# Nanobody substitutions against Enterococcus ribose 5-phosphate isomerase B

Target, ribose 5-phosphate isomerase B from Enterococcus: MRLGIGNDHKGYYLKKTIGYYLKEQLYDFIDLGTSNGFEVVDYSACVEDICKKIQHEEIDGGILIGGTGIGMSICANKYQNIRAALVQDVFSAKIAKERYDANILCLGEQVCGEGSARMIIDVWLQTAFQGNQQTVL

Starting nanobody, numbered sequentially along the chain: QVQLVESGGGLVQAGGSLRLSCAASGFTSEIALSAWYRQAPGKEREWVAAIFEKKGSLKYADSVKGRFTISRDNAKNTVYLQMNSLKPEDTAVYYCYVLADWEYWGQGTQVTVSA

In silico complex, binder last:
């Protein structure tokens, strides 16, 4: 699975930690986020970049990291064929993939510790979609 | 009925060891993850260790790497946490957690590490 990771200034440090973790675990990903945590950026720009790359099949899924991730989730879901899930625990991450085939995971640095984020991402990536067994959107 | 029963907690001096057990029963769905969490007084519950059941991969929080070992005995449906080189900051209630069709929590077992 080819991943894109994006952030706004409020999610920069969690994005760095996740990026290191993804590299350490040999996940295939590209960092499409900011290079620092102090330059204020509009989350809609990073959301658009990730969503369009999924739509054009340049990546298979995305991780978007903001302060809470709420704005990113709302924004991303306005894009065609995007299923963005805002999650804060491993149970929600499992459901997001298993039942809804989420192709974007939204996280908040202000609500999600780095240990929890690593576990959430692992659960999301290792869970299979069960479309024939559940109602889909 | 899904049940998780923890045991093995107690009082131990710093540098000592404890082994926690979590006996699981009543699961009819595939288990995705088995884990231990802990909560110290006045702090939020935090993840400690996990087994991703399909791959059998083990993950640890940075604070316990090299000191704690998570393992599973399939014949007994039991998950263990071997805790070595215990420190006072390891004092907490330890919870067994299983992610399957739902999330399931044990009742918790107290671990107290004295200086």
């Amino acid at each position: 699975m080819r991943l894109g990771i994006g952030n706004d200034h409020k999610g920069y440090y969690l994005k760095k930690t996740i990026g290191y973790y993804l590299k350490e675990q040999l996940y295939d990903f590209i960092d499409l986020g900011t290079s620092n945590g102090f330059e204020v950026v509009d989350y809609s720009a990073c959301v658009e970049d990730i969503c369009k790359k999924i739509q054009h099949e340049e990546i298979d899924g995305g991780i978007l990291i903001g302060g809470t991730g709420i704005g990113m989730s709302i924004c991303a879901n306005k894009y065609q064929n995007i299923r963005a899930a805002l999650v804060q625990d491993v149970f929600s991450a499992k459901i997001a993939k298993e039942r809804y085939d989420a192709n974007i995971l939204c996280l908040g640095e202000q609500v999600c510790g780095e240990g929890s984020a690593r576990m959430i991402i692992d659960v999301w990536l290792q869970t299979a979609f069960q479309g024939n067994q559940q109602t889909v959107l | 009925q899904v049940q998780l029963v923890e045991s093995g907690g107690g009082l131990v001096q710093a540098g000592g060891s404890l082994r926690l057990s979590c006996a699981a029963s009543g699961f009819t769905s595939e288990i995705a993850l088995s884990a231990w969490y802990r909560q110290a007084p006045g702090k939020e519950r935090e993840w400690v260790a996990a087994i991703f059941e399909k791959k059998g991969s083990l993950k640890y929080a940075d604070s316990v790497k090299g000191r704690f070992t998570i393992s599973r005995d399939n014949a007994k449906n039991t998950v263990y946490l071997q805790m070595n080189s215990l420190k006072p900051e390891d004092t907490a209630v330890y919870y067994c957690y299983v992610l399957a069709d739902w999330e399931y929590w044990g009742q918790g077992t107290q671990v107290t590490v004295s200086a």

All structures and binding outcomes here are computed predictions, with no measured affinities behind them.

## L33->V, A50->G, F52->T and L99->K

The nanobody's L33 (CDR1), A50 and F52 (CDR2) all contact target M119. F52 also meets target D122, V123 and Q126, while L99 (CDR3) lies against target V90, F91, K94 and V123. Claim: this variant is predicted to bind better than the starting design, our first reference. Agree or disagree?

Prediction: Disagree; it binds far worse, and the model cannot place it reliably. Shrinking three side chains around M119 while putting a charge beside V90 and F91 probably dismantles the hydrophobic contact, though no single substitution can be blamed.

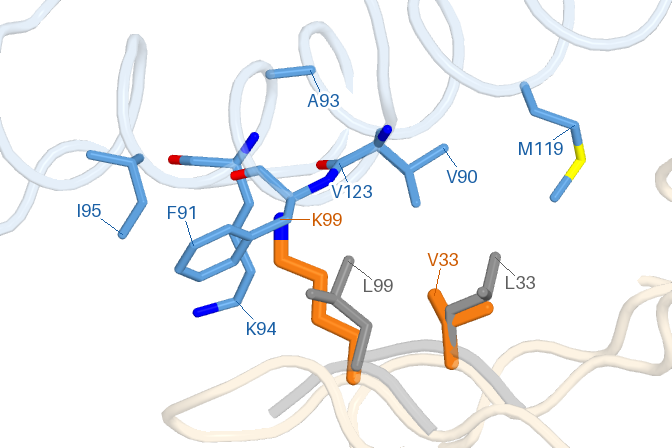
L99->K and L33->V on the earlier design's pose near target V90, F91, K94 and M119, with old side chains gray, new ones orange and target residues blue. Here and below, any dashes link polar atoms that lie close in one sampled model; the discussion ignores those that don't recur across predictions.

## A32->L, Y97->F, L99->V and A100->T

Binder A32 (CDR1) touches target K94. In CDR3, Y97 contacts target V90, L99 covers the patch around it, and the A100 backbone hydrogen-bonds to K94. Would these substitutions tighten or loosen the modelled grip?

Prediction: Loosen it greatly, leaving no dependable pose. Valine may be too short to replace L99, but the other three changes could also contribute.

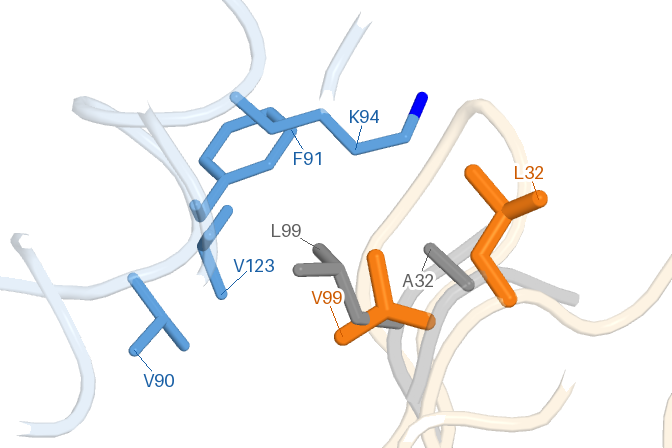
L99->V and A32->L on the earlier design's pose, with target V90, F91, K94 and V123.

## F52->W

Binder F52 rests on a target helix at M119, D122, V123 and Q126. How does computed binding shift, if at all, with tryptophan here?

Prediction: It shifts sharply downward, and no convincing complex forms. Tryptophan keeps the aromatic character, so its larger ring system may simply not fit.

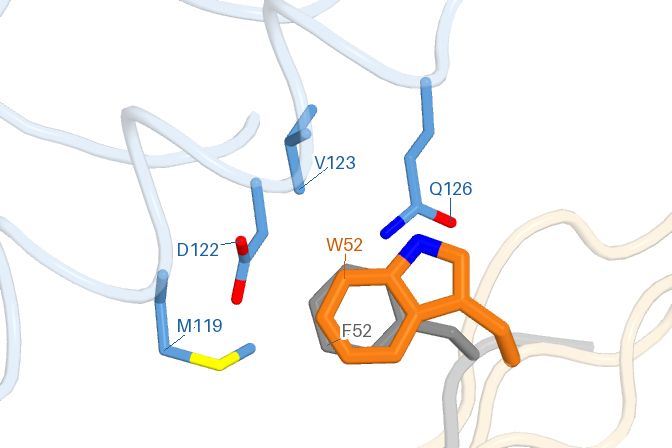
F52->W beside target M119, D122, V123 and Q126.

## A32->G

The methyl group of binder A32 touches target K94. Should A32->G go into the affinity-maturation round?

Prediction: No; it seems to undermine binding. G32 keeps no lasting contact with the target. The likely costs are the lost contact with K94 and a more flexible CDR1.

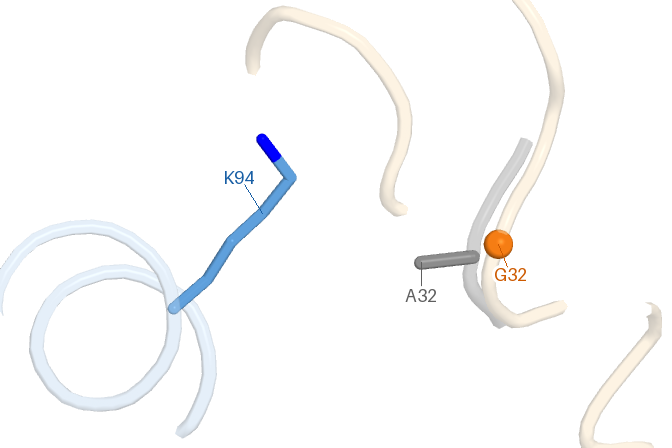
A32->G near target K94.

## L99->K

Binder L99 sits among target V90, F91, K94 and V123. Weaker or stronger: the modelled binder with L99->K alone?

Prediction: Much weaker, with no trustworthy pose. Lysine would bring a charge into a largely nonpolar patch, next to the target's own positive K94. This substitution alone is enough to account for the first variant's outcome.

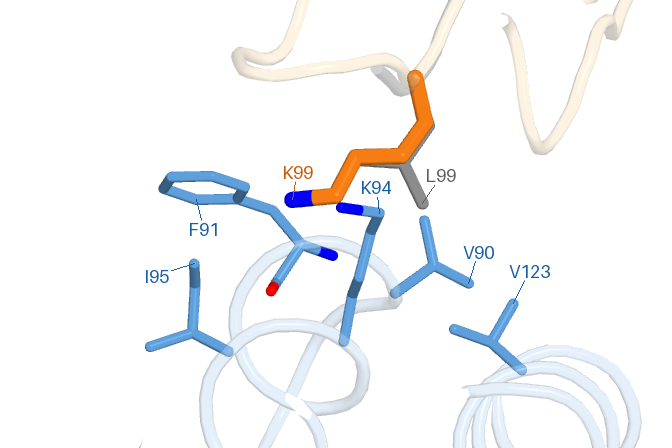
L99->K on the earlier design's pose, with target V90, F91, K94, I95 and V123.

## A32->F

Binder A32 reaches only target K94. Claim: the A32->F variant is predicted to bind better than the reference. Agree or disagree?

Prediction: Agree, it binds better and becomes the reference. F32 keeps the K94 contact and extends to target V123, Q126 and T127. The ring appears to fill space that alanine leaves empty.

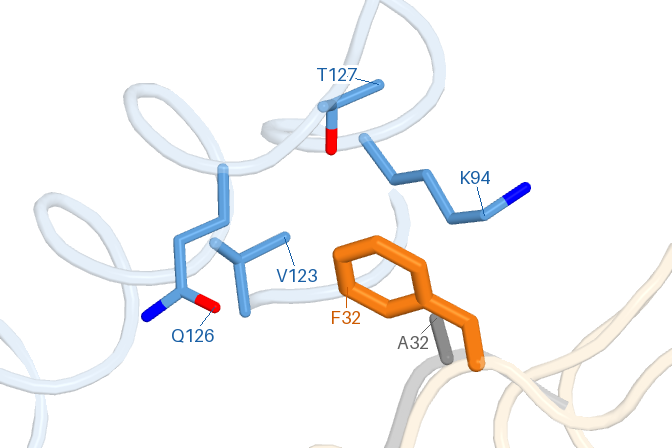
A32->F with target K94, V123, Q126 and T127.

## Y97->M

Binder Y97 lies against target V90. Would Y97->M tighten or loosen the computed grip?

Prediction: Loosen it drastically; the binder no longer settles into a reliable pose. Methionine is hydrophobic too, so the shape or hydroxyl group of tyrosine probably matters, perhaps also in supporting CDR3.

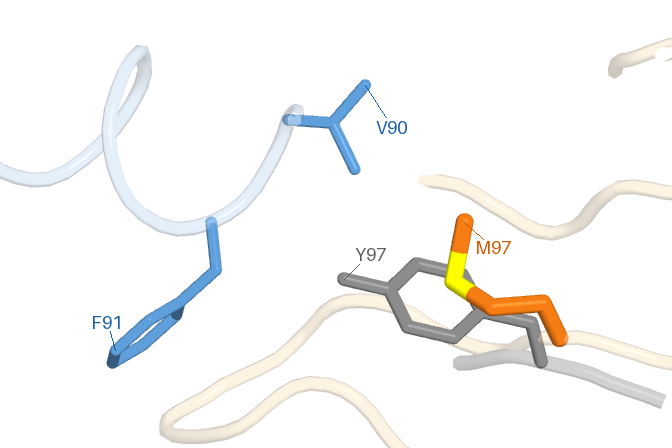
Y97->M near target V90 and F91.

## F32->L, A100->S and W102->G

Binder F32 spans target K94, V123, Q126 and T127. The A100 backbone bonds to K94, and W102 (CDR3) contacts target F91. Can you tell how predicted binding shifts with this variant?

Prediction: It shifts downward, so the reference stays. L32 contacts only K94, S100 preserves the backbone bond, and G102 only grazes F91. Reduced packing or a glycine-loosened CDR3 could be responsible; this variant cannot separate them.

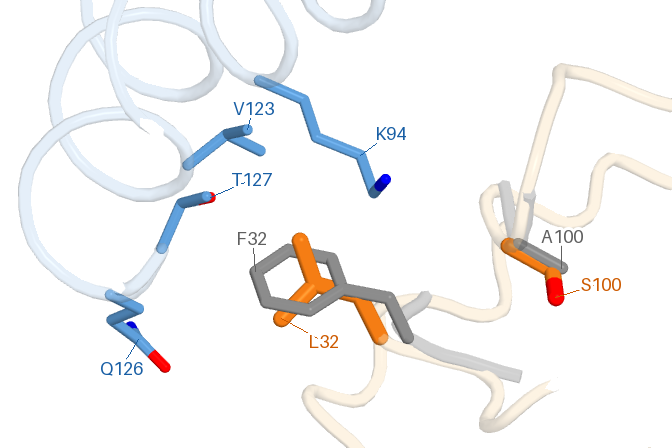
F32->L and A100->S with target K94, V123, Q126 and T127.

## A50->S, F52->P and D101->G

Binder A50 and F52 both contact target M119, with F52 continuing along the helix to Q126. D101 (CDR3) only brushes target R99. Should this set go into affinity maturation?

Prediction: No; it seems to undermine binding severely, and no credible pose emerges. Proline may distort CDR2 and serine adds polarity beside M119, but neither effect is isolated.

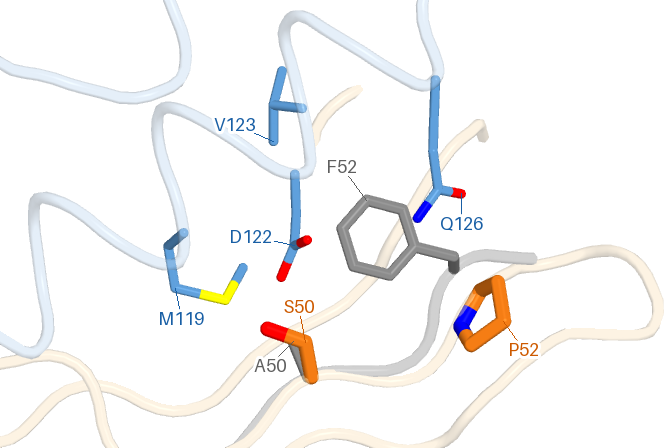
F52->P and A50->S on the earlier design's pose, with target M119, D122, V123 and Q126.

## W102->S

Binder W102 leans on target F91. Weaker or stronger: the modelled binder with W102->S?

Prediction: Neither, and the reference is unchanged. S102 hardly reaches F91, which suggests that the tryptophan contact is dispensable, perhaps because binder L99 and E103 also cover that ring.

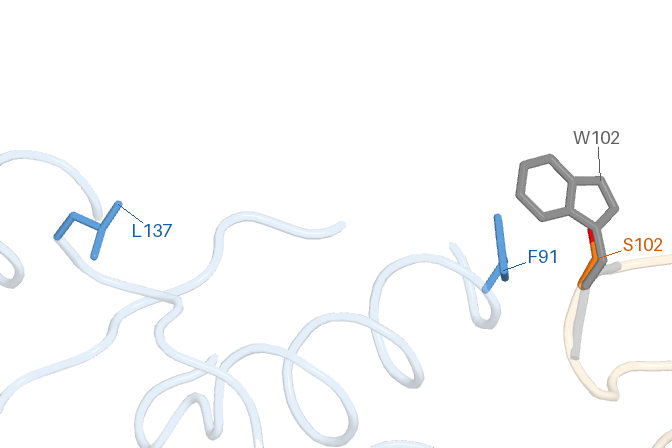
W102->S with target F91 and L137.

## F52->E

Binder F52 covers target M119, D122, V123 and Q126. Claim: the F52->E variant is predicted to bind better than the reference. Agree or disagree?

Prediction: Disagree; it binds far worse and cannot be placed with confidence. Glutamate would face nonpolar M119 and V123 and the like charge of D122, a plausible double penalty.

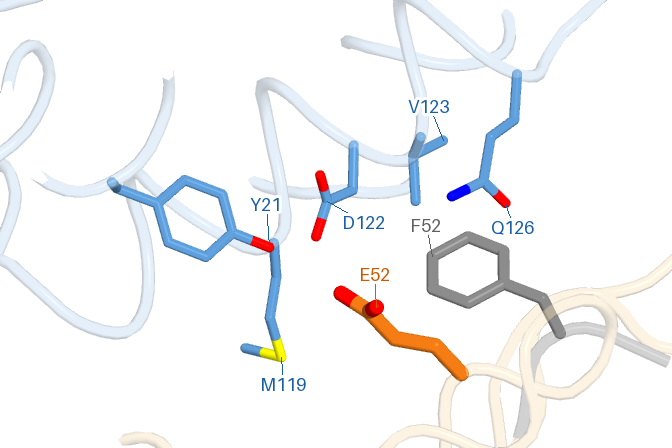
F52->E with target Y21, M119, D122, V123 and Q126.

## F52->L, K55->N, K59->Y and A100->S

In the binder's CDR2, F52 lies along the target's M119–Q126 stretch, K55 skims Q126, and K59 forms a hydrogen bond to Q25 and a salt bridge with D122. The A100 backbone bonds to target K94. Would these substitutions tighten or loosen the modelled grip?

Prediction: Tighten it, and this variant becomes the reference. Y59 packs against target R118, M119 and D122 and hydrogen-bonds to D122. L52 and N55 touch the helix only lightly, while S100 retains the backbone bond. Elsewhere, binder L33 gains target V90 and framework W47 gains target S116, though binder D62 loses its salt bridge with R118. Tyrosine's mix of packing and hydrogen bonding is a plausible contributor, but the gain belongs to all four changes together.

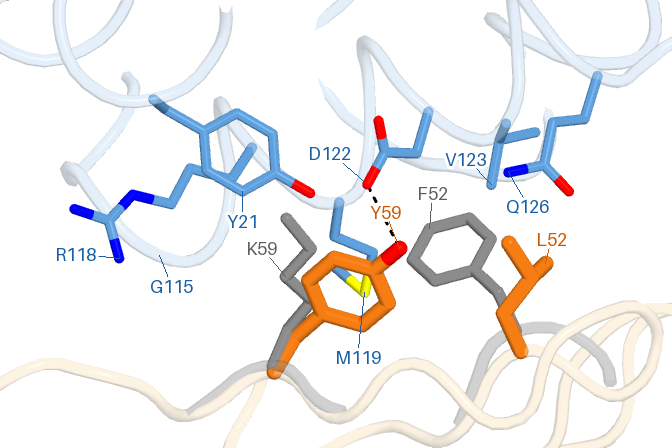
K59->Y and F52->L, with the old binder laid onto the new pose, near target R118, M119, D122, V123 and Q126.

## S29->F

Binder S29, in CDR1, has no persistent target contact. How does computed binding shift, if at all, with S29->F?

Prediction: It doesn't shift appreciably, and the substitution is not kept. F29 makes no lasting contact either, so the ring presumably has nothing within reach.

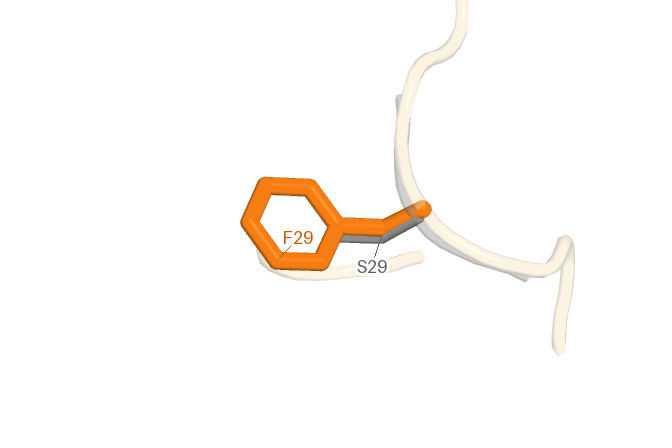
S29->F, with no target residue close enough to be drawn.

## F32->I, L58->K and W102->S

Binder F32 contacts target K94, V123, Q126 and T127, L58 (CDR2) has no stable contact, and W102 rests on target F91. Should this set go into affinity maturation?

Prediction: Yes; it seems to boost binding, and becomes the reference. I32 contacts only K94, while K58 and S102 just brush target R118 and F91, respectively. Binder S100 loses its backbone bond to K94, and framework K65 is no longer close to the like-charged R118. Relief of that repulsion may help, but the contacts do not clearly explain the gain. The wider reach of F32 is apparently unnecessary in this combination.

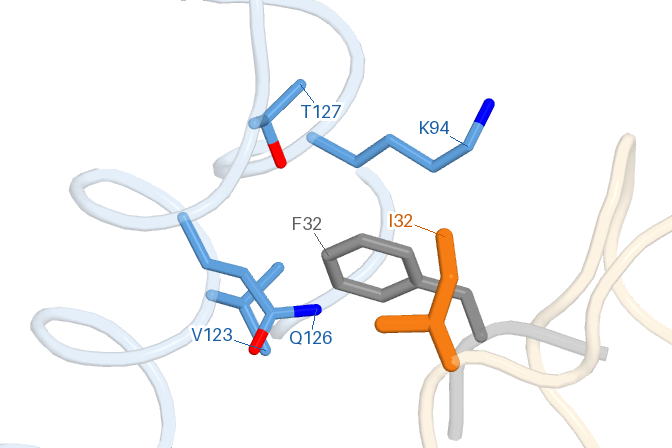
F32->I with target K94, V123, Q126 and T127.

## L52->F, S100->R and E103->L

Binder L52 lightly touches target D122, V123 and Q126. In CDR3, S100 grazes target K94 and E103 lies against target F91. Weaker or stronger: the modelled binder with these substitutions?

Prediction: Much weaker, so the reference stands. F52 packs against V123 and Q126, the R100 backbone bonds to K94, and L103 still meets F91. These contacts do not explain the drop. Adding a positive charge and removing a negative one near K94 may be unfavorable.

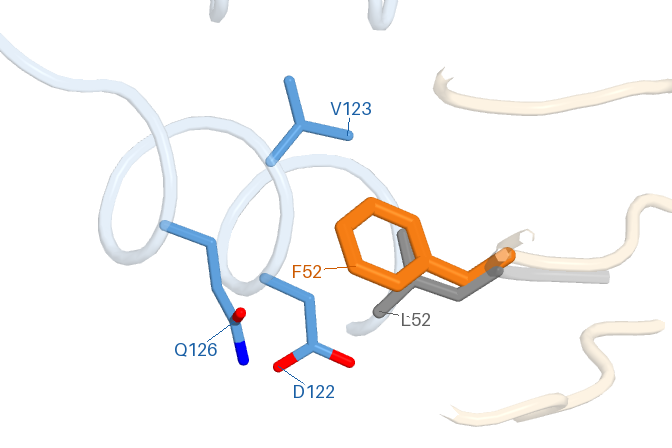
L52->F with target D122, V123 and Q126.

## K58->L, L99->I and E103->S

Binder K58 skims target R118, L99 contacts target V90, F91 and K94, and E103 contacts F91. Claim: this variant is predicted to bind better than the reference. Agree or disagree?

Prediction: Disagree; it binds far worse and is set aside. L58 has no stable contact, I99 and S103 keep their predecessors' partners, and binder Y97 loses target V90. Isoleucine's branching close to the backbone may disturb CDR3 packing, though the other substitutions could share the blame.

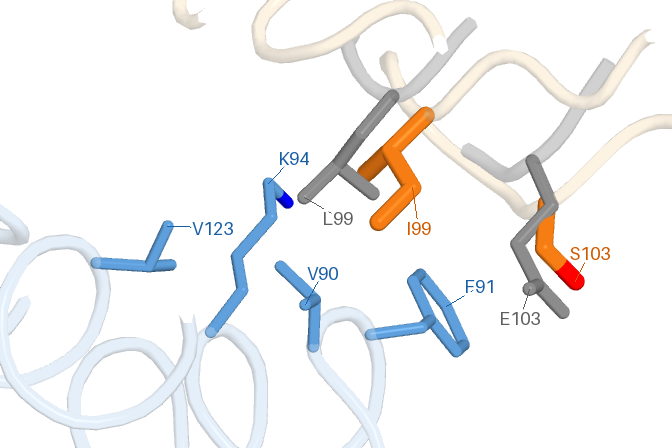
L99->I and E103->S with target V90, F91, K94 and V123.

## What this target wants from a binder

The best design carries A32->I, F52->L, K55->N, L58->K, K59->Y, A100->S and W102->S. It is predicted to bind far better than the starting nanobody, with a confidently modelled interface.

Final sequence: QVQLVESGGGLVQAGGSLRLSCAASGFTSEIILSAWYRQAPGKEREWVAAILEKNGSKYYADSVKGRFTISRDNAKNTVYLQMNSLKPEDTAVYYCYVLSDSEYWGQGTQVTVSA

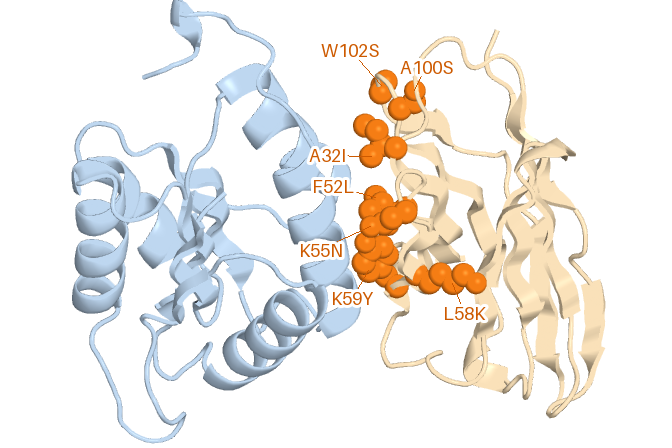
The final complex, with the target pale blue, the binder pale orange and side chains that differ from the start as orange spheres.

The predictions favor hydrophobic cover over two helical patches of the target. At V90, F91 and K94, they favor keeping binder L99 and Y97, with a sizeable nonpolar residue at position 32 against K94: phenylalanine helps alone, and isoleucine works in combination. Binder E103 also contacts F91, and both variants replacing it fare much worse, although each carries other changes.

Around target M119, the favored design uses nonpolar L33, W47 and A50, plus Y59, which both packs and hydrogen-bonds to target D122. Binder K65 adds a salt bridge with target E114. Position 52 appears to suit a moderately sized hydrophobic residue, with leucine in the best design. Serine is tolerated at 102, and a ring at 29 adds nothing evident.

The predictions argue against lysine at 99, methionine at 97, tryptophan or glutamate at 52, and glycine at 32. More contacts do not always mean better computed binding.